# Interface mutations in a minibinder designed against dihydrofolate reductase

The target is dihydrofolate reductase from Paenibacillus.

Target sequence: MKFKDPSKRRVILFIAMSLDGYIADEQGSVEWLEQIEGEGDNGYNDFIEQVDTIFMGRHTYEVIQGFDMPFPYQDKQCYVFSRSSQQADEHVTPIQEELTSWVPQQLEQSGKHIWLMGGGQLVHEFLQHHWIDEMIITIAPVMLGSGIPLFREGFPTSSWIAQETRSYGQLVTLHYVKPDLLQSPAPDQQ

Starting binder sequence: ESRRVRRLRRILRKIRSGSFAFFLPYLYFSLYNLFKSSDDEEESEEERELKEEVKEAFRKALESR

Modelled complex:
């Protein structure tokens, strides 16, 4: 199905999870993902080329900065979501406004799309407000049984339209889009 | 061969084959966890050499994007 307005800025959740819905084990480790065979870049380059902005949680940013390597998203506008004050640095802008006023302003701006990187608390907050337009979720063939969930309880029910399902080796990627972003199927195609 | 060494070799292979790109934030989590845990434990010479090799391969991969 085709977008009503392909140029409209969209918030895209692009993330991996275990088959039973966790993004990390109880200790916050992602070791379980290290040994899963993918294929090529697992769809990353096609995704990242449509993005100019990244929304990330504080813990994700701290992990990236804490590992003494060049910041991987220097060509992107990066925003860090945190409830506590955080100093700005050369790579990221801390958000100091109420999210309910700030996020809609970002969505009204022109540009490429926004990567909602995670983690689980940020995803939950965005689901609460219906701020996610697309989900590209890669499922690893691992049942963790417990851990940090991608989806926590307590957000409104919503329905989604499947666009594509792809395999990358042992990984399965699901692409879902909000229905209101898509053109209706032609009535005479039945 | 220690568990950390096996993890480092696996991660190094993924970086060199180019299959890490989707997992870039997850790779940071893996490496941060792996490098942080060795600060509190004895590390073999093999582990130290692998860590440097992983960092160099990762830097090269980031620069070639």
């Amino acid at each position: 199905m085709k977008f009503k307005d392909p140029s409209k800025r969209r918030v895209i959740l692009f993330i991996a999870m275990s088959l039973d819905g966790y993004i990390a084990d109880e200790q916050g480790s992602v070791e379980w993902l290290e040994q899963i065979e993918g294929e090529g870049d697992n769809g990353y380059n096609d995704f990242i080329e449509q993005v100019d902005t990244i929304f990330m949680g504080r813990h994700t940013y701290e992990v990236i900065q804490g590992f003494d390597m060049p910041f991987p998203y220097q060509d992107k506008q990066c925003y860090v979501f945190s409830r506590s004050s955080q100093q700005a640095d050369e790579h990221v802008t801390p958000i100091q406004e109420e999210l309910t006023s700030w996020v809609p302003q970002q969505l009204e701006q022109s540009g490429k799309h926004i990567w909602l990187m995670g983690g689980g608390q940020l995803v939950h907050e965005f689901l609460q407000h219906h701020w996610i337009d697309e989900m590209i979720i890669t499922i690893a063939p691992v049942m963790l049984g417990s851990g940090i969930p991608l989806f926590r309880e307590g957000f409104p029910t919503s329905s989604w339209i499947a666009q594509e399902t792809r395999s990358y080796g042992q990984l399965v990627t699901l692409h879902y889009v909000k229905p209101d972003l898509l053109q209706s199927p032609a009535p005479d195609q039945q | 061969e220690s568990r950390r060494v096996r993890r480092l070799r696996r991660i190094l292979r993924k970086i060199r084959s180019g299959s890490f790109a989707f997992f870039l934030p997850y790779l940071y989590f893996s490496l941060y966890n792996l490098f942080k845990s060795s600060d509190d434990e004895e590390e073999s010479e093999e582990e130290r050499e692998l860590k440097e090799e992983v960092k160099e391969a990762f830097r090269k991969a980031l620069e070639s994007r």

All structures and changes in binding described here are computed predictions, not measurements.

## Contacts from helices 1 and 2

Round 1 mutates the binder's phenylalanine 29 to tyrosine, in helix 2, where the original ring rests against target His59, Thr60 and Val63. Predicted affinity is essentially unchanged, and the starting design remains the current lead. Tyr29 keeps these neighbours and adds a hydrogen bond to Thr60, which may only repay the cost of drawing its hydroxyl out of water.

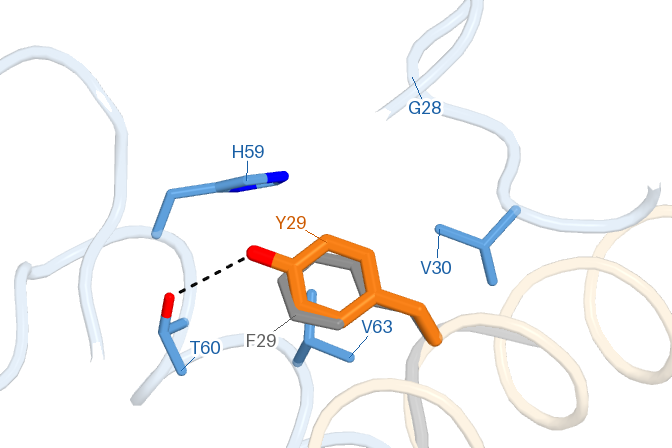
Phenylalanine 29 to tyrosine, with the old side chain in gray, the new one in orange and target residues, including His59, Thr60 and Val63, in blue. Each close-up shows one of several predicted models, with close polar atoms joined by dashes; only those that persist from model to model count as bonds in the text.

Round 2 changes phenylalanine 35 to leucine, further along helix 2, replacing a ring that lies against target Phe67. Predicted affinity falls, and the mutation is dropped. Leu35 still reaches Phe67, and binder Arg10 gains a salt bridge to target Glu31. The smaller aliphatic side chain probably covers Phe67 less well than another aromatic ring does.

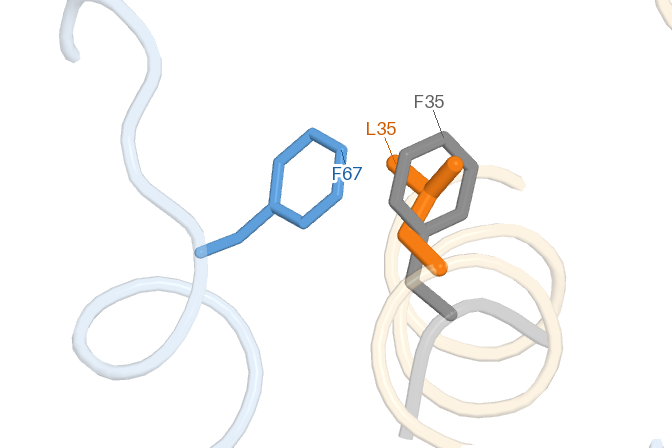
Phenylalanine 35 to leucine, beside target Phe67.

Round 3 takes arginine 7 to lysine in helix 1. The arginine leans on target Glu31 and forms salt bridges with it and Glu34. The variant comes out far behind in the prediction and is set aside. Lys7 hardly reaches either glutamate, although binder Arg10 picks up Glu31. Positive charge alone appears insufficient here, and the length and broad guanidinium group of arginine probably matter.

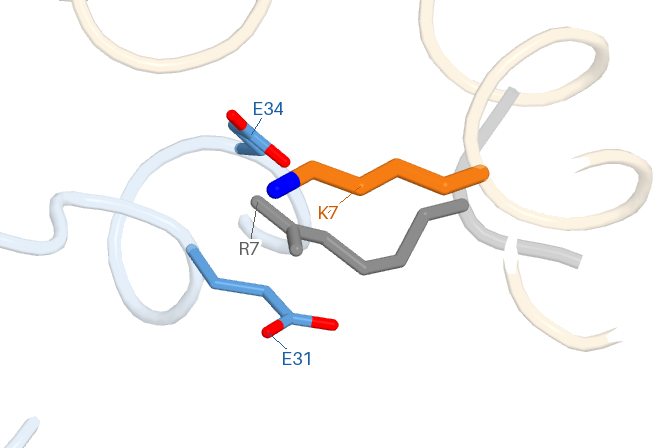
Arginine 7 to lysine, with target Glu31 and Glu34.

## The aromatic residues of helix 2

Round 4 converts phenylalanine 29 to methionine, removing the ring that meets target His59, Thr60 and Val63. The prediction puts the variant level with the current lead, which stays in place. Met29 settles against target Val30 and Val63, suggesting that a flexible nonpolar chain can find comparable packing.

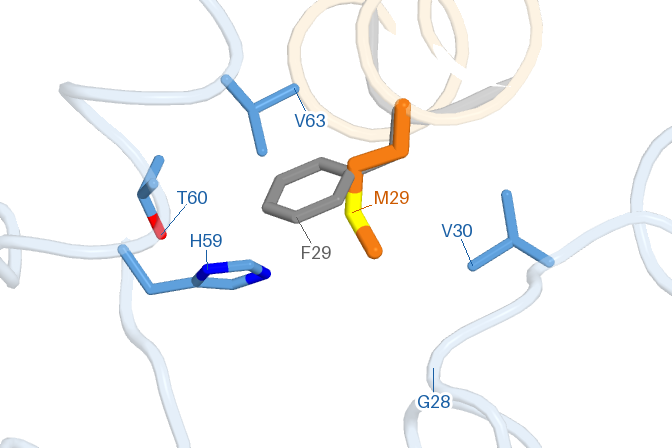
Phenylalanine 29 to methionine, among target Val30, His59, Thr60 and Val63.

Round 5 combines tyrosine 28 to tryptophan with phenylalanine 58 to isoleucine. Tyr28 contacts target Ile64, Phe67 and Pro72 and hydrogen bonds to the Pro70 backbone, while Phe58, in helix 3, touches target Phe67 and Met69. Predicted affinity holds about steady, and neither mutation is kept. Both replacements preserve the nonpolar contacts, but the bond to Pro70 disappears. Elsewhere, binder Phe20 meets target Asp41 and Tyr44, and target Tyr73 trades its contact with binder Leu24 for a hydrogen bond to the Phe23 backbone. These gains and losses may cancel.

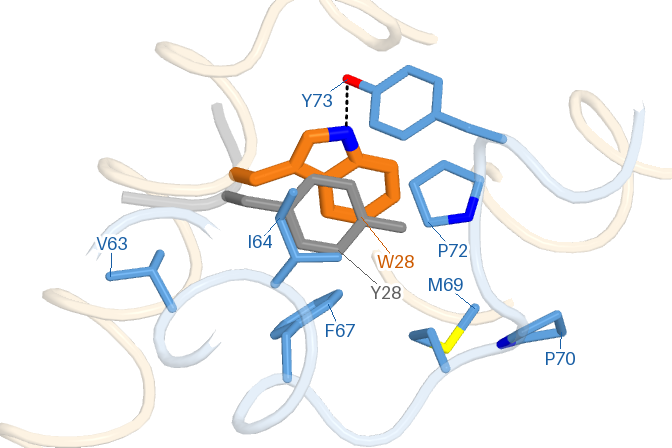
Tyrosine 28 to tryptophan, near target Ile64, Phe67, Pro70 and Pro72.

Round 6 mutates tyrosine 26 to arginine. The tyrosine sits among target Ile15, Ala16, Val30 and Leu33 and hydrogen bonds to the Ala16 backbone. Predicted affinity is lower, so Tyr26 stays. Arg26 lies against target Ile23 and Val30 without that bond, and binder Ser30, Tyr32 and Phe58 lose contacts, though Arg10 and Leu62 gain some. This largely nonpolar site probably suits a neutral ring better than a charged chain.

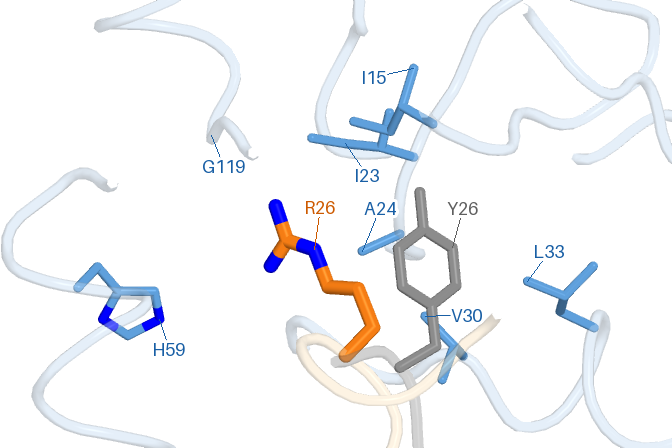
Tyrosine 26 to arginine, with target Ile15, Ile23, Val30 and Leu33.

Round 7 pairs phenylalanine 22 to isoleucine with phenylalanine 29 to asparagine. Phe22 touches target Phe14, Ile15, Ala16, Asn42 and Thr138, and Phe29 adjoins target His59, Thr60 and Val63. The pair comes out behind in the prediction and is discarded. Ile22 no longer reaches Ile15 or Ala16. Asn29 contacts target Val30 and Val63 and hydrogen bonds to the Gly28 backbone. Reduced nonpolar coverage is a plausible cause, but it cannot be assigned to either mutation alone.

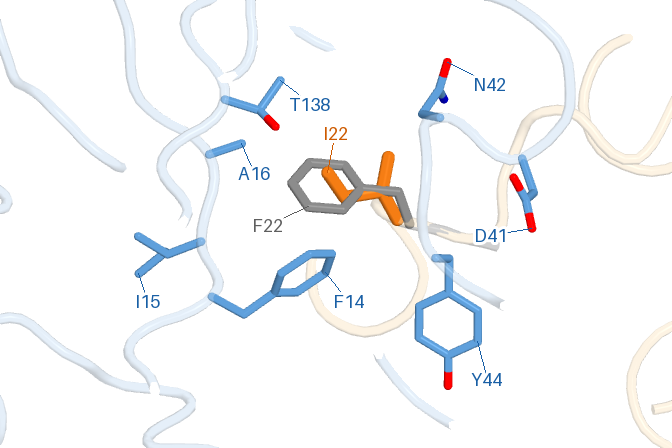
Phenylalanine 22 to isoleucine, among target Phe14, Ile15, Ala16, Asn42 and Thr138.

## The basic face of helix 1 and the nonpolar face of helix 2

Round 8 changes arginine 7 to tyrosine and lysine 14 to tyrosine. Arg7 pairs with target Glu31 and Glu34, while Lys14 runs along Glu34 and hydrogen bonds to the target's Ile36 backbone. Predicted affinity falls sharply, and the current lead stands. Tyr7 touches both glutamates and hydrogen bonds to Glu34 but cannot form salt bridges, and Tyr14 finds no lasting contact. Removing positive charge opposite this acidic patch is probably costly, although each mutation's share is unknown.

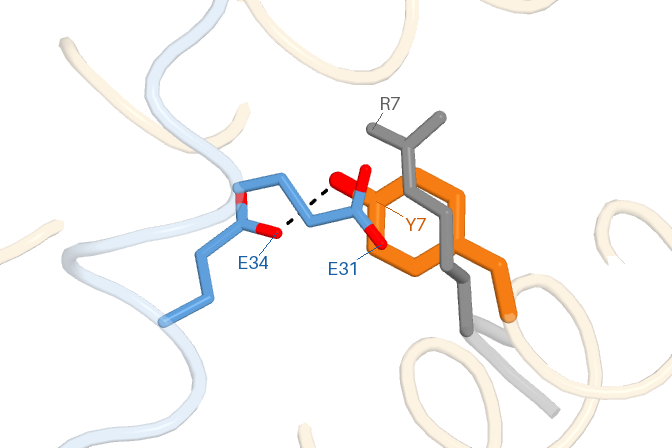
Arginine 7 to tyrosine, facing target Glu31 and Glu34.

Round 9 takes tyrosine 28 to methionine, replacing the residue that meets target Ile64, Phe67 and Pro72 and bonds to the Pro70 backbone. Predicted affinity rises, and this variant becomes the current lead. Met28 retains only Ile64 and Pro72. Binder Lys14 gains a hydrogen bond to the target's Glu34 backbone, while binder Pro25 loses target Met117. The contacts do not readily explain the gain, though a slender chain may fit here more easily than a bulky ring.

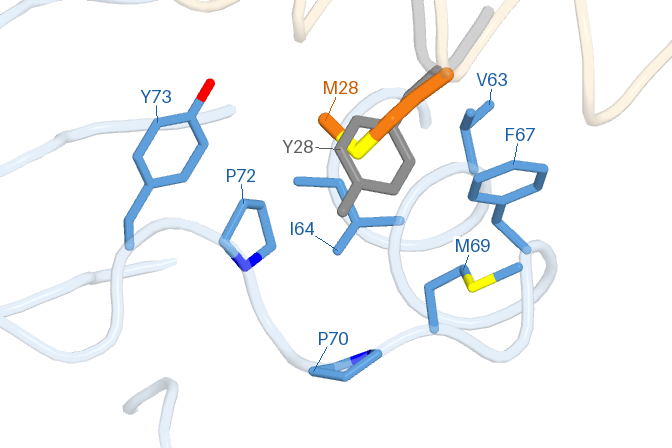
Tyrosine 28 to methionine, near target Ile64, Phe67, Pro70 and Pro72.

Round 10 mutates phenylalanine 22 to arginine and phenylalanine 23 to leucine. In the current lead, Phe22 contacts target Phe14, Asn42 and Thr138, and Phe23 rests on target Leu33. Predicted affinity is much lower, and both phenylalanines are retained. Arg22 keeps the same neighbours and hydrogen bonds to Thr138, whereas Leu23 leaves Leu33 and only grazes target Ala16 and Leu171. A partly buried charge, the lost packing or both could be responsible.

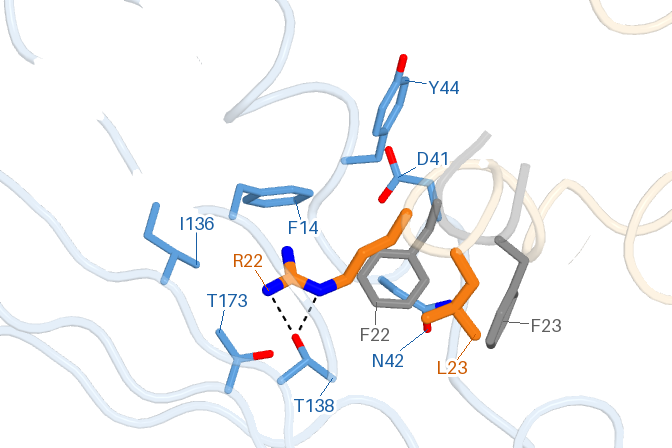
Phenylalanine 22 to arginine and phenylalanine 23 to leucine, with target Phe14, Asn42, Tyr44 and Thr138.

## Helix 3 and the flanks of helix 2

Round 11 changes leucine 62 to isoleucine, where helix 3 covers target Pro70 and Pro72. This design comes out behind in the prediction and is not carried forward. Ile62 touches only Pro72, and binder Arg59 takes up contact with Pro70. Branching closer to the backbone may make both prolines harder to span in this design.

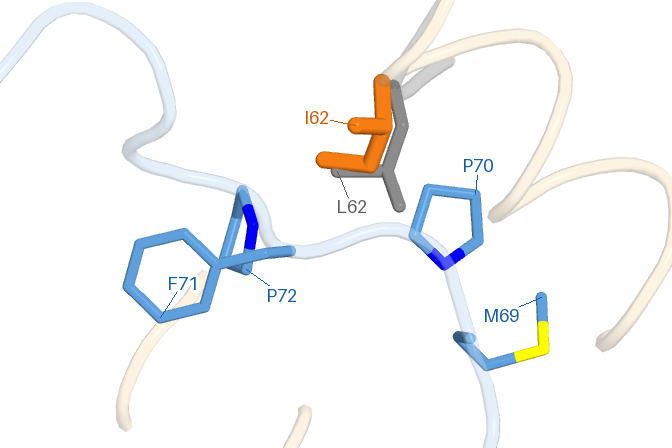
Leucine 62 to isoleucine, beside target Pro70, Phe71 and Pro72.

Round 12 combines alanine 21 to asparagine, early in helix 2, with phenylalanine 58 to leucine. Ala21 touches target Tyr44, and Phe58 contacts target Phe67 and Met69. Predicted affinity is higher, so both mutations join Met28 in the current lead. Asn21 stays against Tyr44, and Leu58 keeps only Met69. Binder Met28 and Tyr32 now meet Phe67, giving up target Pro72 and Gly66 respectively. Repacking around Phe67 may contribute, but neither mutation is tested alone.

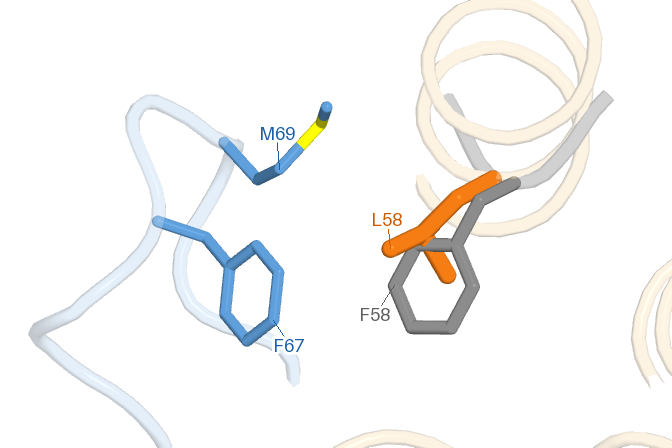
Phenylalanine 58 to leucine, with target Phe67 and Met69.

Round 13 introduces asparagine 33 to tyrosine together with leucine 62 to isoleucine. Asn33, in helix 2, only brushes target Gly28 and Ser29, while Leu62 spans target Pro70 and Pro72. The prediction shows no clear difference, and neither mutation is adopted. Tyr33 hydrogen bonds to target His59, and Ile62 now reaches both prolines, which may explain why the penalty of round 11 does not recur.

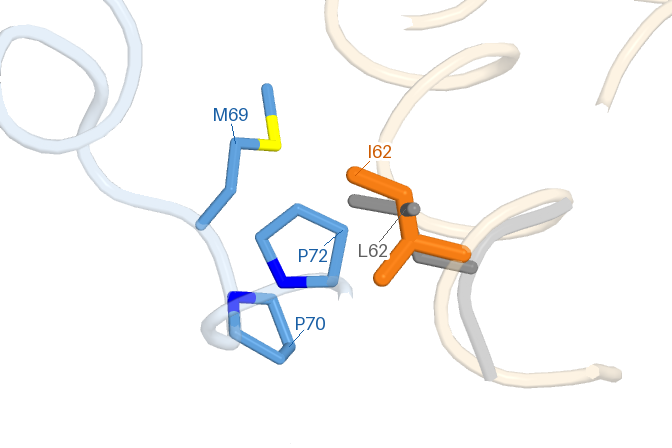
Leucine 62 to isoleucine, near target Met69, Pro70 and Pro72.

Round 14 tests asparagine 33 to tyrosine by itself, again replacing a residue at the fringe of target Gly28 and Ser29. Predicted affinity is about the same, so Asn33 remains. Tyr33 now only skims Gly28 and makes no bond to target His59, suggesting that the bond is not dependable and this position contributes little.

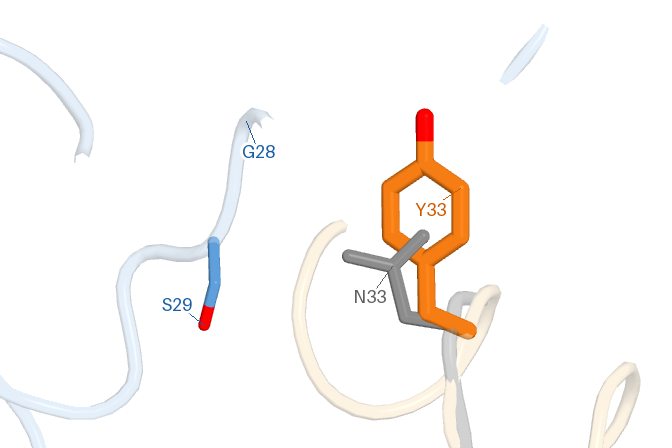
Asparagine 33 to tyrosine, beside target Gly28 and Ser29.

Round 15 mutates tyrosine 32 to histidine, where helix 2 lies against target Val63 and Phe67. The variant draws level in the prediction and does not replace the current lead. His32 keeps both partners, so a smaller ring appears sufficient.

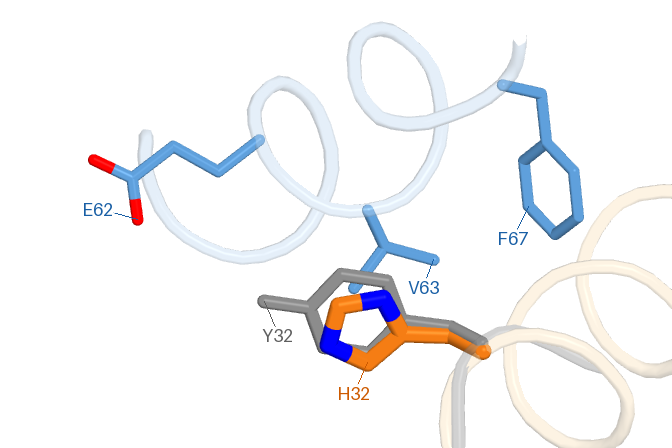
Tyrosine 32 to histidine, with target Glu62, Val63 and Phe67.

## The interface as a whole

The best design is the one from round 12, carrying alanine 21 to asparagine, tyrosine 28 to methionine and phenylalanine 58 to leucine. Its predicted affinity is much higher than that of the starting design, and its interface is modelled with confidence.

Final binder sequence: ESRRVRRLRRILRKIRSGSFNFFLPYLMFSLYNLFKSSDDEEESEEERELKEEVKEALRKALESR

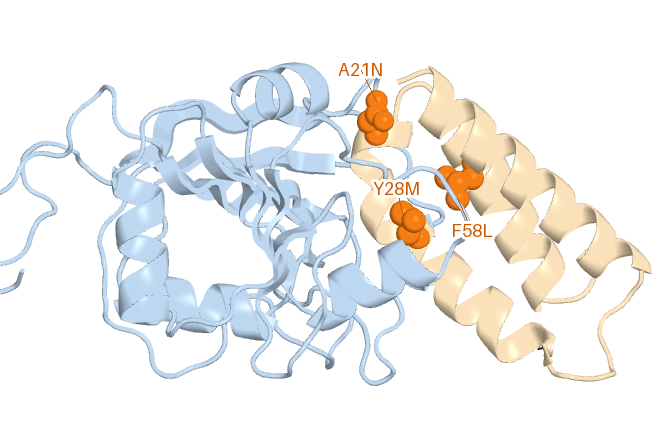
The final complex, with the target in pale blue, the binder in pale orange and side chains that differ from the start as orange spheres.

The predictions favor a basic helix 1 opposite target Glu31 and Glu34, with binder Arg3, Arg7 and Arg10 forming salt bridges and Lys14 bonding to the target backbone. In helix 2, they favor Phe22 against target Phe14, Asn42 and Thr138, Phe23 against Leu33, Tyr26 bonded to the Ala16 backbone and Phe35 against Phe67. The evidence for binder positions 14, 22 and 23 comes only from paired mutations, and Arg3 and Arg10 are untested.

Around target Ile64 to Pro72, the predictions favor nonaromatic, hydrophobic side chains at binder Met28, Leu58 and Leu62, with Leu58 supported only alongside Asn21. Position 29 tolerates phenylalanine, tyrosine or methionine, position 32 tyrosine or histidine, and position 33 asparagine or tyrosine. An added hydrogen bond does not by itself ensure higher predicted affinity. The changes the predictions argue against are replacing Arg7, even with lysine, trading Phe35 for a smaller aliphatic residue, and putting charge in place of the rings that fill the target's nonpolar sites.